Engineer: The target is a restriction endonuclease type IV Mrr domain-containing protein from the Patescibacteria group, possibly just one domain of it: MSKHDEIANKLAKKFNTEYKSDKGIDLVLRDKVIEVETKKNSLSQGIGQVVKSQKARYLAVNKININNALEETKGTGVGVMSDTGRIIKKASRKR

The starting binder is an antibody Fv: VH: QVQLVQSGAEVKKPGSSVKVSCKASGGSFSNSAISWVRQAPGQGLEWMGGIDLMDDEINYAQKFQGRVTITADESTSTAYMELSSLRSEDTAVYYCARTDDDTESQTLDVWGQGTTVTVSS VL: QSVLTQPPSVSEAPRQRVTISCSGSSSKIESFPINWYQQLPGKAPKLLIYYNDKRPSGVSDRFSGSKSGTSASLAISGLQSEDEADYYCAAIDYSLSTWVFGGGTQLTVL

This is the structural model for those sequences.
């Protein structure tokens, strides 16, 4: 099981929801969407997967990518979560 | 609502160990992270280490690596910090602090009352 | 590894405004959210500001935070005697999974 899948399954359990492993946004909750990323070069793609959602938009990342995610999400309104689902940067509607 | 209650003050001799407890009430213990922060007399706050109870990940400040052990007992909602090979400069107030799962960002927003540890020769 | 530097003390007259600075020694500090803690004499620290400029419920709007580059500031307006305390900035170094505290600033209201 990949690190991505390990994180996504852990968060699905925490938030009592489904991990959609084969398409679309990894986790879709009532109030937010969460895309899991574990590689620096995939962060921009992850932002793109969530940026058009009308819900609060988050990347959830492994620890080594938290700083990268904070940087890559500047100006997008996309928030950042840890690999245990703790909010590091709250999502906003910023342009 | 969430409270952290720490064990009482301790007087220790150099070379010994101290184990401080931090009992949580309210909220979900298993979804929290607990940090240990100390403050020597007249000095600033110094983070020692912490445990994320979601995945049992433990991290220590480099300064304390090898001397500090952090554990938790979910059945009693209690975290522990043990500091070994005590020296006079370890005289301090030791705080536990919690990152609540509900916060909008990672913070230390619930603190214990502090435990005074005095190391005297 | 990362160091947050604060002035050791500041003072200002009642009803006036004071700022307390917090600067990082590393370029990675630009990405780190900054928290501020108030420690009244003899008390445990209390969260005052999180994520650079956000106030928790129950914290007066006399307290405000800001961040620009590697420098952050806490401002306190309408100074009162009960604001006399030590103030700490803090951040998480996510590369080490550690908290880093500034050295603290003692505020005196004269």
């Amino acid at each position: 099981m990949s690190k991505h899948d390990e994180i996504a399954n852990k968060l699905a359990k925490k938030f009592n929801t489904e991990y959609k492993s084969d398409k679309g946004i990894d986790l879709v909750l009532r109030d937010k969407v969460i895309e899991v990323e574990t590689k620096k070069n995939s962060l921009s793609q992850g932002i793109g997967q969530v940026v058009k959602s009308q819900k609060a938009r988050y990347l959830a990342v492994n620890k080594i990518n938290i700083n990268n995610a904070l940087e890559e999400t500047k100006g997008t309104g996309v928030g950042v979560m840890s690999d245990t689902g703790r909010i590091i940067k709250k999502a906003s509607r910023k342009r | 609502q969430v409270q952290l209650v720490q064990s009482g003050a301790e007087v220790k001799k150099p070379g010994s160990s101290v184990k401080v407890s931090c009992k949580a009430s309210g909220g979900s213990f298993s979804n929290s992270a607990i940090s240990w922060v100390r403050q020597a007399p007249g000095q600033g706050l110094e983070w020692m280490g912490g445990i994320d109870l979601m995945d049992d990940e433990i991290n220590y400040a480099q300064k304390f690596q090898g001397r500090v052990t952090i554990t938790a007992d979910e059945s009693t909602s209690t975290a522990y910090m043990e500091l070994s090979s005590l020296r006079s400069e370890d005289t301090a107030v030791y705080y536990c602090a919690r990152t609540d799962d509900d916060t909008e960002s990672q913070t230390l927003d619930v603190w214990g009352q502090g435990t005074t540890v005095t190391v005297s020769s | 590894q990362s160091v947050l530097t604060q002035p050791p003390s500041v003072s200002e007259a009642p009803r006036q405004r004071v700022t307390i600075s917090c600067s990082g020694s590393s370029s990675k500090i630009e990405s780190f959210p900054i928290n501020w803690y108030q420690q009244l004499p003899g008390k445990a620290p209390k969260l005052l500001i999180y994520y650079n400029d956000k106030r928790p419920s129950g914290v007066s709007d006399r307290f405000s935070g800001s961040k620009s580059g590697t420098s952050a500031s806490l401002a306190i307006s309408g100074l009162q005697s009960e604001d006399e305390a030590d103030y700490y900035c803090a951040a998480i170094d996510y590369s080490l999974s550690t908290w880093v505290f500034g050295g603290g600033t003692q505020l005196t209201v004269l």

What does the site look like?

Analyst: The structures and outcomes here are all computed, not measured. Numbering runs sequentially along each chain, and residues labelled heavy or light are the binder's, while the rest are the target's.

The site combines a loop from S82 to K90 with neighbouring helices. Acidic heavy-chain residues meet the basic K10, K14, K63, R86 and K90, while light-chain aromatics lie against I66, N67, I88 and K89.

Engineer: Would light P33K be a step backward for predicted binding?

Analyst: No, more like standing still in the model. Light P33 only grazes L70 and I88, and lysine grazes L70 alone, while light F32 loses its packing on N67. Lysine finds no charged partner at this seemingly peripheral position. The starting design remains the running best.

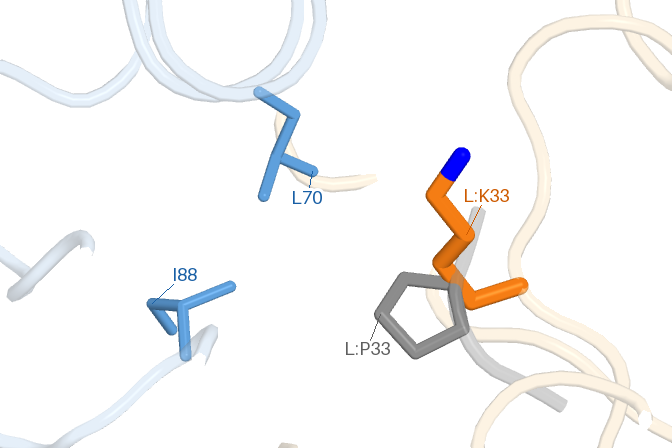
Light P33K near target L70 and I88, with the old side chain gray, the new one orange and target residues blue. Only one of the repeated predictions is pictured each time, with dashes for its possible hydrogen bonds; the discussion ignores those that don't recur across predictions.

Engineer: In which direction does heavy Q106Y push predicted binding?

Analyst: Sharply downward, so the change is dropped. Heavy Q106, in CDR-H3, rests against R86 and forms a backbone-to-backbone hydrogen bond with I87. With tyrosine, the complex has no reliable predicted arrangement. A bulky ring may not fit where the two backbones come so close.

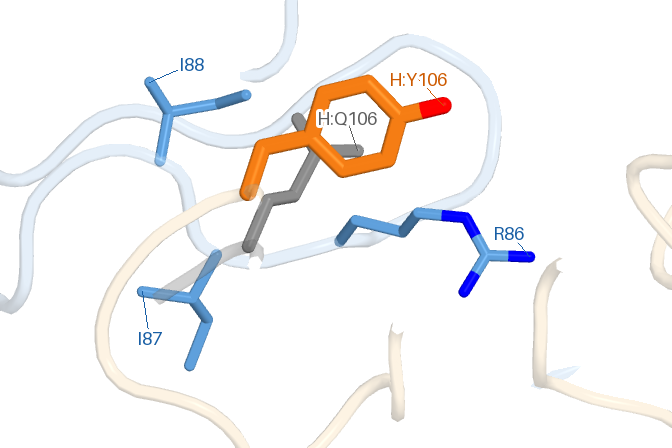
Heavy Q106Y beside target R86, I87 and I88.

Engineer: Is heavy D52E with light E30L/P33L enhancing, neutral or detrimental for predicted affinity?

Analyst: Neutral in the prediction, and the running best stands. Glutamate at heavy 52, in CDR-H2, keeps the R86 salt bridge and T84 packing but loses the hydrogen bond to T84. Light 30 has no steady contact either way, and light L33 only brushes L70 and I88, as proline does. Light F32 loses its packing on N67, and light Y51 on K89. Preserving the charge pair may be what makes this tolerable.

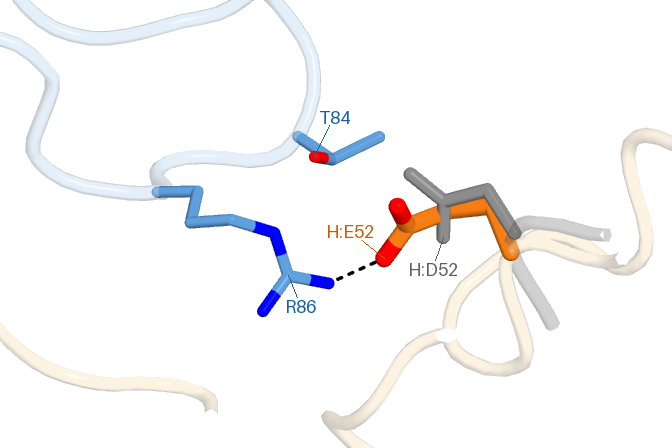
Heavy D52E with target T84 and R86.

Engineer: Is the variant with heavy A33L and light Y94M likely to gain or lose affinity?

Analyst: It is predicted to lose affinity, and is set aside. Heavy A33 sits at the edge of R86, and light Y94, in CDR-L3, lies against I66 and I88. The variant cannot be placed with confidence. Leucine might crowd R86, or methionine might cover the isoleucines less well than a flat ring, but the two effects cannot be separated.

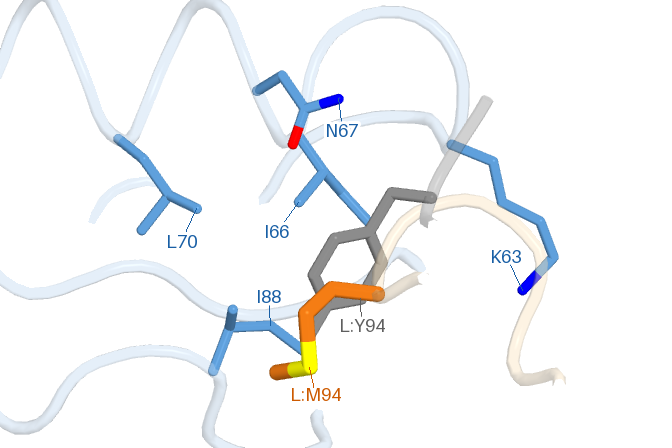
Light Y94M near target I66, N67, L70 and I88.

Engineer: Does heavy D102E/S105G retain, exceed or fall short of the running best's predicted binding?

Analyst: It exceeds it by a wide predicted margin and becomes the running best. Heavy S105 has a hydrogen bond to the backbone of I88, whereas glycine bonds backbone to backbone with both I87 and I88. Heavy 102 goes from no steady contact to lightly touching I87 and K90. Heavy E104 trades its K90 salt bridge for a hydrogen bond to that residue's backbone and adds packing on K89, which light Y51 lets go. Having no side chain, glycine plausibly lets CDR-H3 settle closer to the target loop, though the credit belongs to the pair.

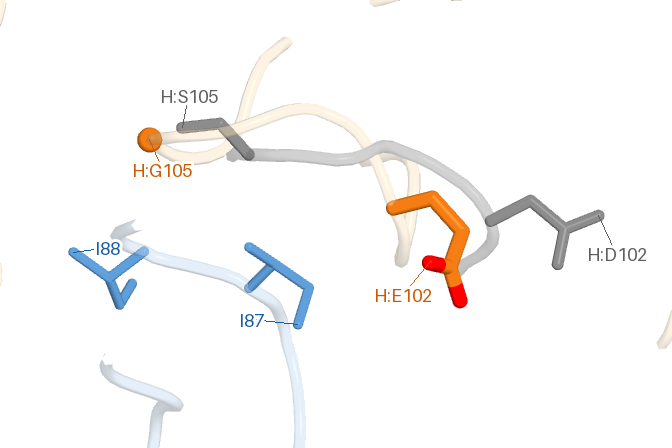
Heavy D102E/S105G with target I87 and I88.

Engineer: What is the net effect of heavy A33S/D55N on modelled binding?

Analyst: A large predicted loss, so neither change stays. Heavy A33 just reaches R86. Heavy D55 forms a salt bridge with K10 and rests on T84, though it is also near the like-charged D83. The variant yields no dependable pose. Asparagine would ease that repulsion but give up the salt bridge, perhaps a poor trade, and the serine may contribute too.

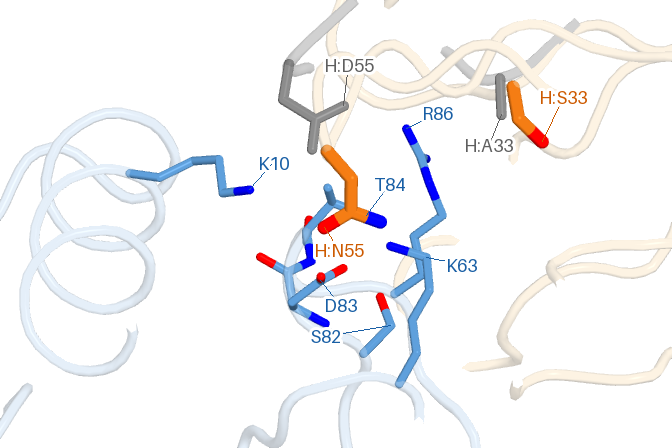
Heavy A33S/D55N laid onto the earlier design's pose, near target K10, D83, T84 and R86.

Engineer: Would heavy S32N/E104L with light S31A set predicted binding back?

Analyst: Yes, modelled binding worsens greatly, and the running best is unchanged. Heavy S32 has a backbone hydrogen bond to R86, heavy E104 lies along K89 and K90 and bonds to the K90 backbone, and light S31 skims N67. No trustworthy complex emerges for the variant. Replacing an acid with leucine beside two lysines is a plausible cause, but it is one of three changes.

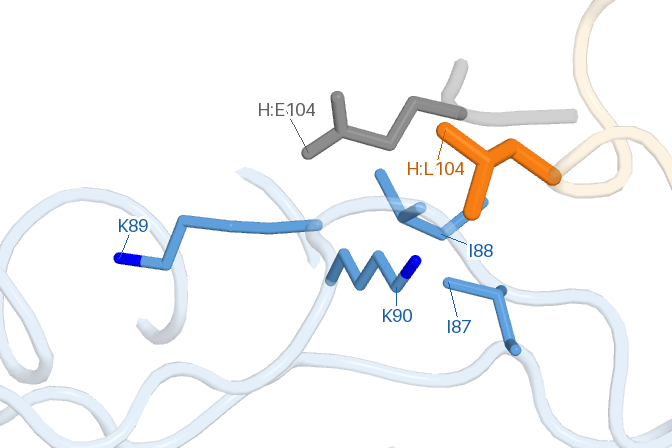
Heavy E104L beside target I88, K89 and K90.

Engineer: Which way does light S31M/F32T/S97G move predicted binding?

Analyst: Upward in the model, making this the new running best. In CDR-L1, methionine at light 31 packs against N67, which serine only skims, while light 32 retreats from packing there to a faint touch. Light 97 stays marginal to K63. Contact with N67 essentially passes from one residue to its neighbour, which does not clearly explain the gain.

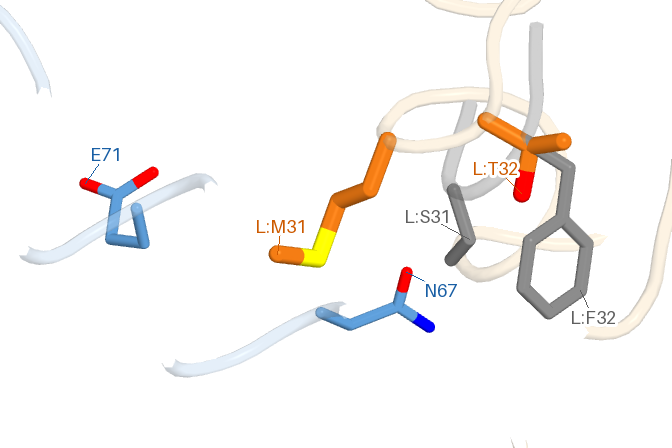
Light S31M/F32T with target N67 and E71.

Engineer: How would you classify heavy D101S with light Y94D for predicted affinity?

Analyst: Strongly detrimental in the prediction, so it is discarded. Heavy D101 forms salt bridges with K14 and R86 and pairs its backbone with I87, while light Y94 covers I66 and I88. The variant has no convincing docked position. Serine cannot supply the charge, and aspartate suits hydrophobic neighbours poorly, so either could be responsible.

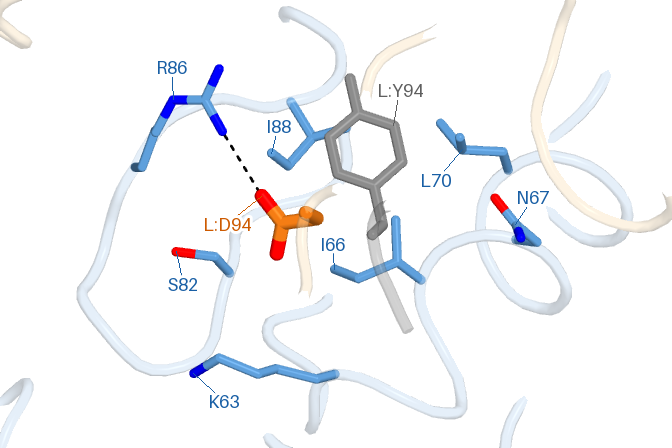
Light Y94D near target I66, N67, R86 and I88.

Engineer: Should we expect heavy S32E/D52E with light Y94H to gain or lose affinity?

Analyst: A loss is expected, and the running best holds. Heavy E32 merely brushes R86, without serine's backbone hydrogen bond. Heavy E52 again keeps its salt bridge and packing but loses the T84 hydrogen bond. Light H94 still lies on I66 and I88. Heavy D55 also comes off T84, and heavy D101 loses its backbone bond to I87. Since heavy D52E appears in an earlier neutral variant, the cause may be the other changes or the accumulated loss of hydrogen bonds.

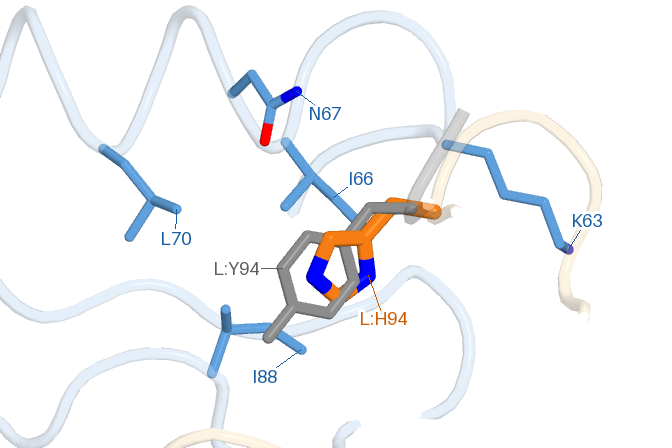
Light Y94H near target I66, N67, L70 and I88.

Engineer: Does heavy D101E/G105D match, beat or trail the running best in predicted binding?

Analyst: It is predicted to trail far behind, and is not kept. Heavy D101 bridges K14 and R86, and both original residues make backbone bonds to the I87–I88 stretch. The variant's placement is too uncertain to read contacts from. Glutamate keeps the charge but alters its reach, and aspartate puts a charged side chain where the backbones meet, so added negative charge seems no substitute for fit.

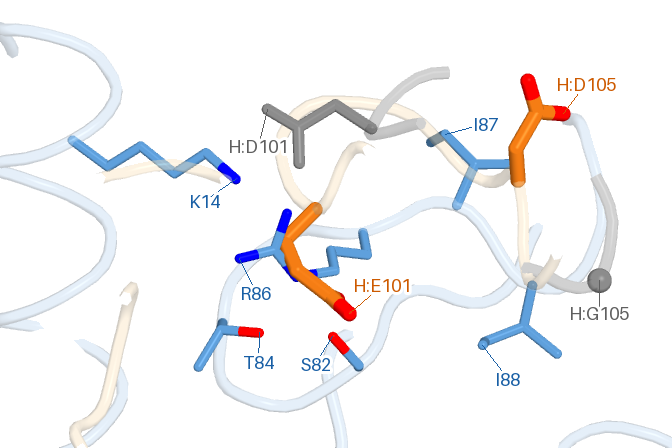
Heavy D101E/G105D laid onto the earlier design's pose, near target K14, R86, I87 and I88.

Engineer: What is the net predicted effect of heavy D52N/D55Y?

Analyst: A large net loss in modelled binding, so both aspartates stay. Heavy D52 pairs with R86, heavy D55 pairs with K10, and both contact T84. The variant settles into no credible pose. Removing two charges that face basic residues is a likely reason, and tyrosine's bulk could add to it.

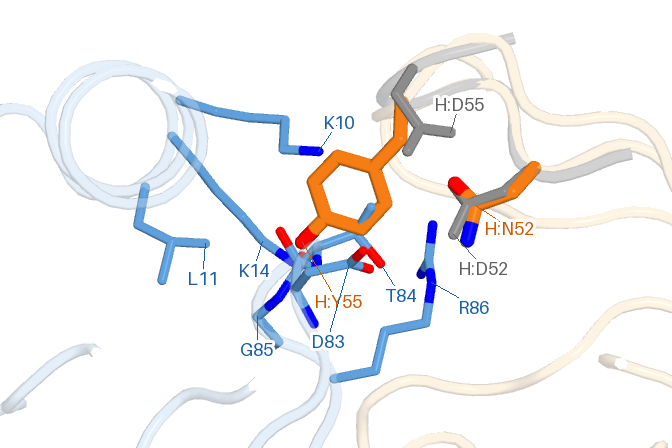
Heavy D52N/D55Y laid onto the earlier design's pose, near target K10, D83, T84 and R86.

Engineer: Would light M31S be a step backward for predicted binding?

Analyst: No, a predicted step forward, and it becomes the running best. Methionine packs on N67, whereas the restored serine hydrogen-bonds to it and rests against E71. Light T32 also gains a hydrogen bond to N67, and light S95 now meets I64, although heavy G105 loses its bond to I87. Small hydroxyl side chains appear to suit this polar helix face. It also suggests that the earlier light-chain gain comes from light F32T, light S97G or both.

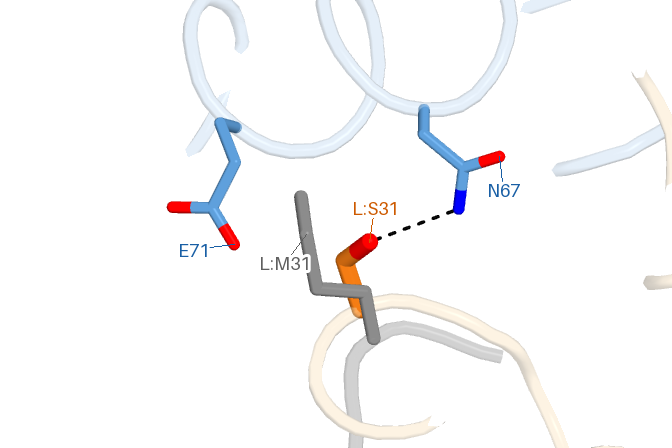
Light M31S with target N67 and E71.

Engineer: In which direction does heavy N31G/G105T push modelled binding?

Analyst: Steeply downward in the prediction, so it is left behind. Heavy 31 keeps its backbone bond to R86. Threonine at heavy 105 still hydrogen-bonds to the I88 backbone, but the backbone-to-backbone pairing is gone. Heavy D101 loses both its K14 salt bridge and its I87 bond, while heavy D55 moves away from D83. A branched side chain may displace CDR-H3, though extra flexibility at heavy 31 could also matter.

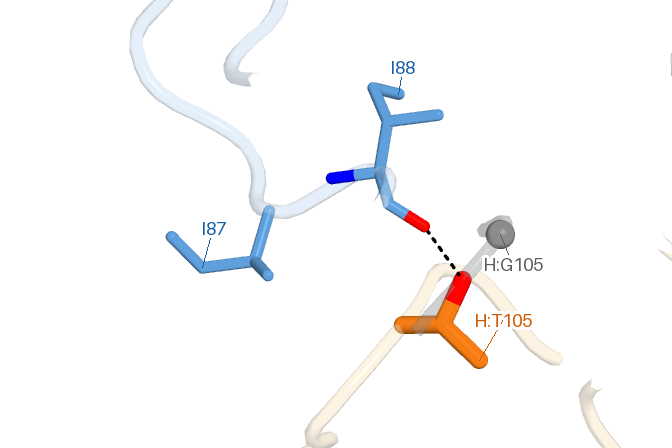
Heavy G105T beside target I87 and I88.

Engineer: Is heavy S32Y enhancing, neutral or detrimental for predicted affinity?

Analyst: It is computed to be neutral, leaving the running best in place. Tyrosine keeps serine's hydrogen bond to R86, presumably because that bond uses the backbone. Heavy D100 gains a backbone bond to R86, while heavy D101 loses its salt bridge there and heavy D52 its packing on T84. These shifts may roughly cancel.

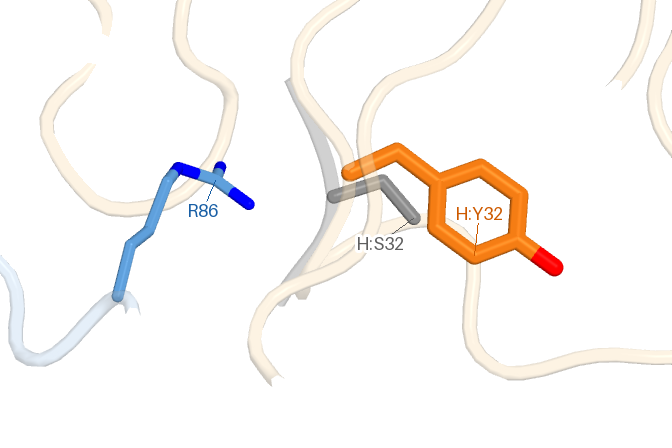
Heavy S32Y beside target R86.

Engineer: Which design comes out best overall?

Analyst: The one carrying heavy D102E/S105G and light F32T/S97G, with light 31 back at serine. Its modelled interface is confident, and its predicted binding is far better than the start's: VH: QVQLVQSGAEVKKPGSSVKVSCKASGGSFSNSAISWVRQAPGQGLEWMGGIDLMDDEINYAQKFQGRVTITADESTSTAYMELSSLRSEDTAVYYCARTDDETEGQTLDVWGQGTTVTVSS VL: QSVLTQPPSVSEAPRQRVTISCSGSSSKIESTPINWYQQLPGKAPKLLIYYNDKRPSGVSDRFSGSKSGTSASLAISGLQSEDEADYYCAAIDYSLGTWVFGGGTQLTVL

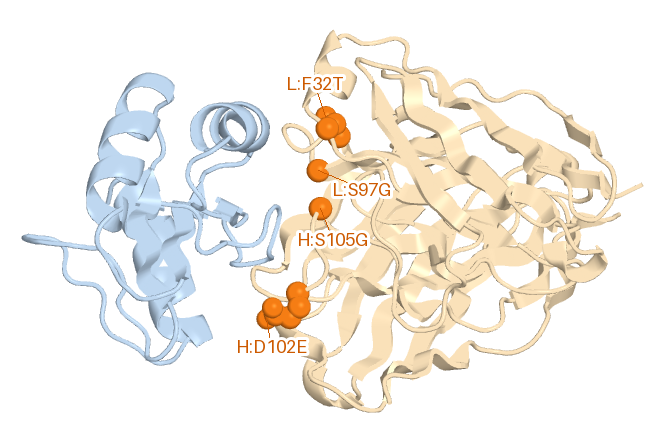
The whole final complex, with the target pale blue, the binder pale orange and side chains that differ from the start as orange spheres.

Engineer: What does this target want from a binder?

Analyst: The predictions favor acids facing its basic residues: heavy D52 at R86, heavy D55 at K10, heavy E57 at K63 and heavy D101 between K14 and R86, with heavy E104 along K89 and K90. They favor close backbone pairing with I87 and I88, with glycine at heavy 105 and glutamine retained at heavy 106. On the light chain, they favor Y94 over the isoleucines and small hydroxyl residues at 31 and 32 against N67. Heavy 32 accepts tyrosine, and light 33 seems permissive.

They argue against a ring at heavy 106, bulkier residues at heavy 105, neutralizing the interface acids and replacing light Y94. Only the first of these rests on an isolated change, so the others are less certain.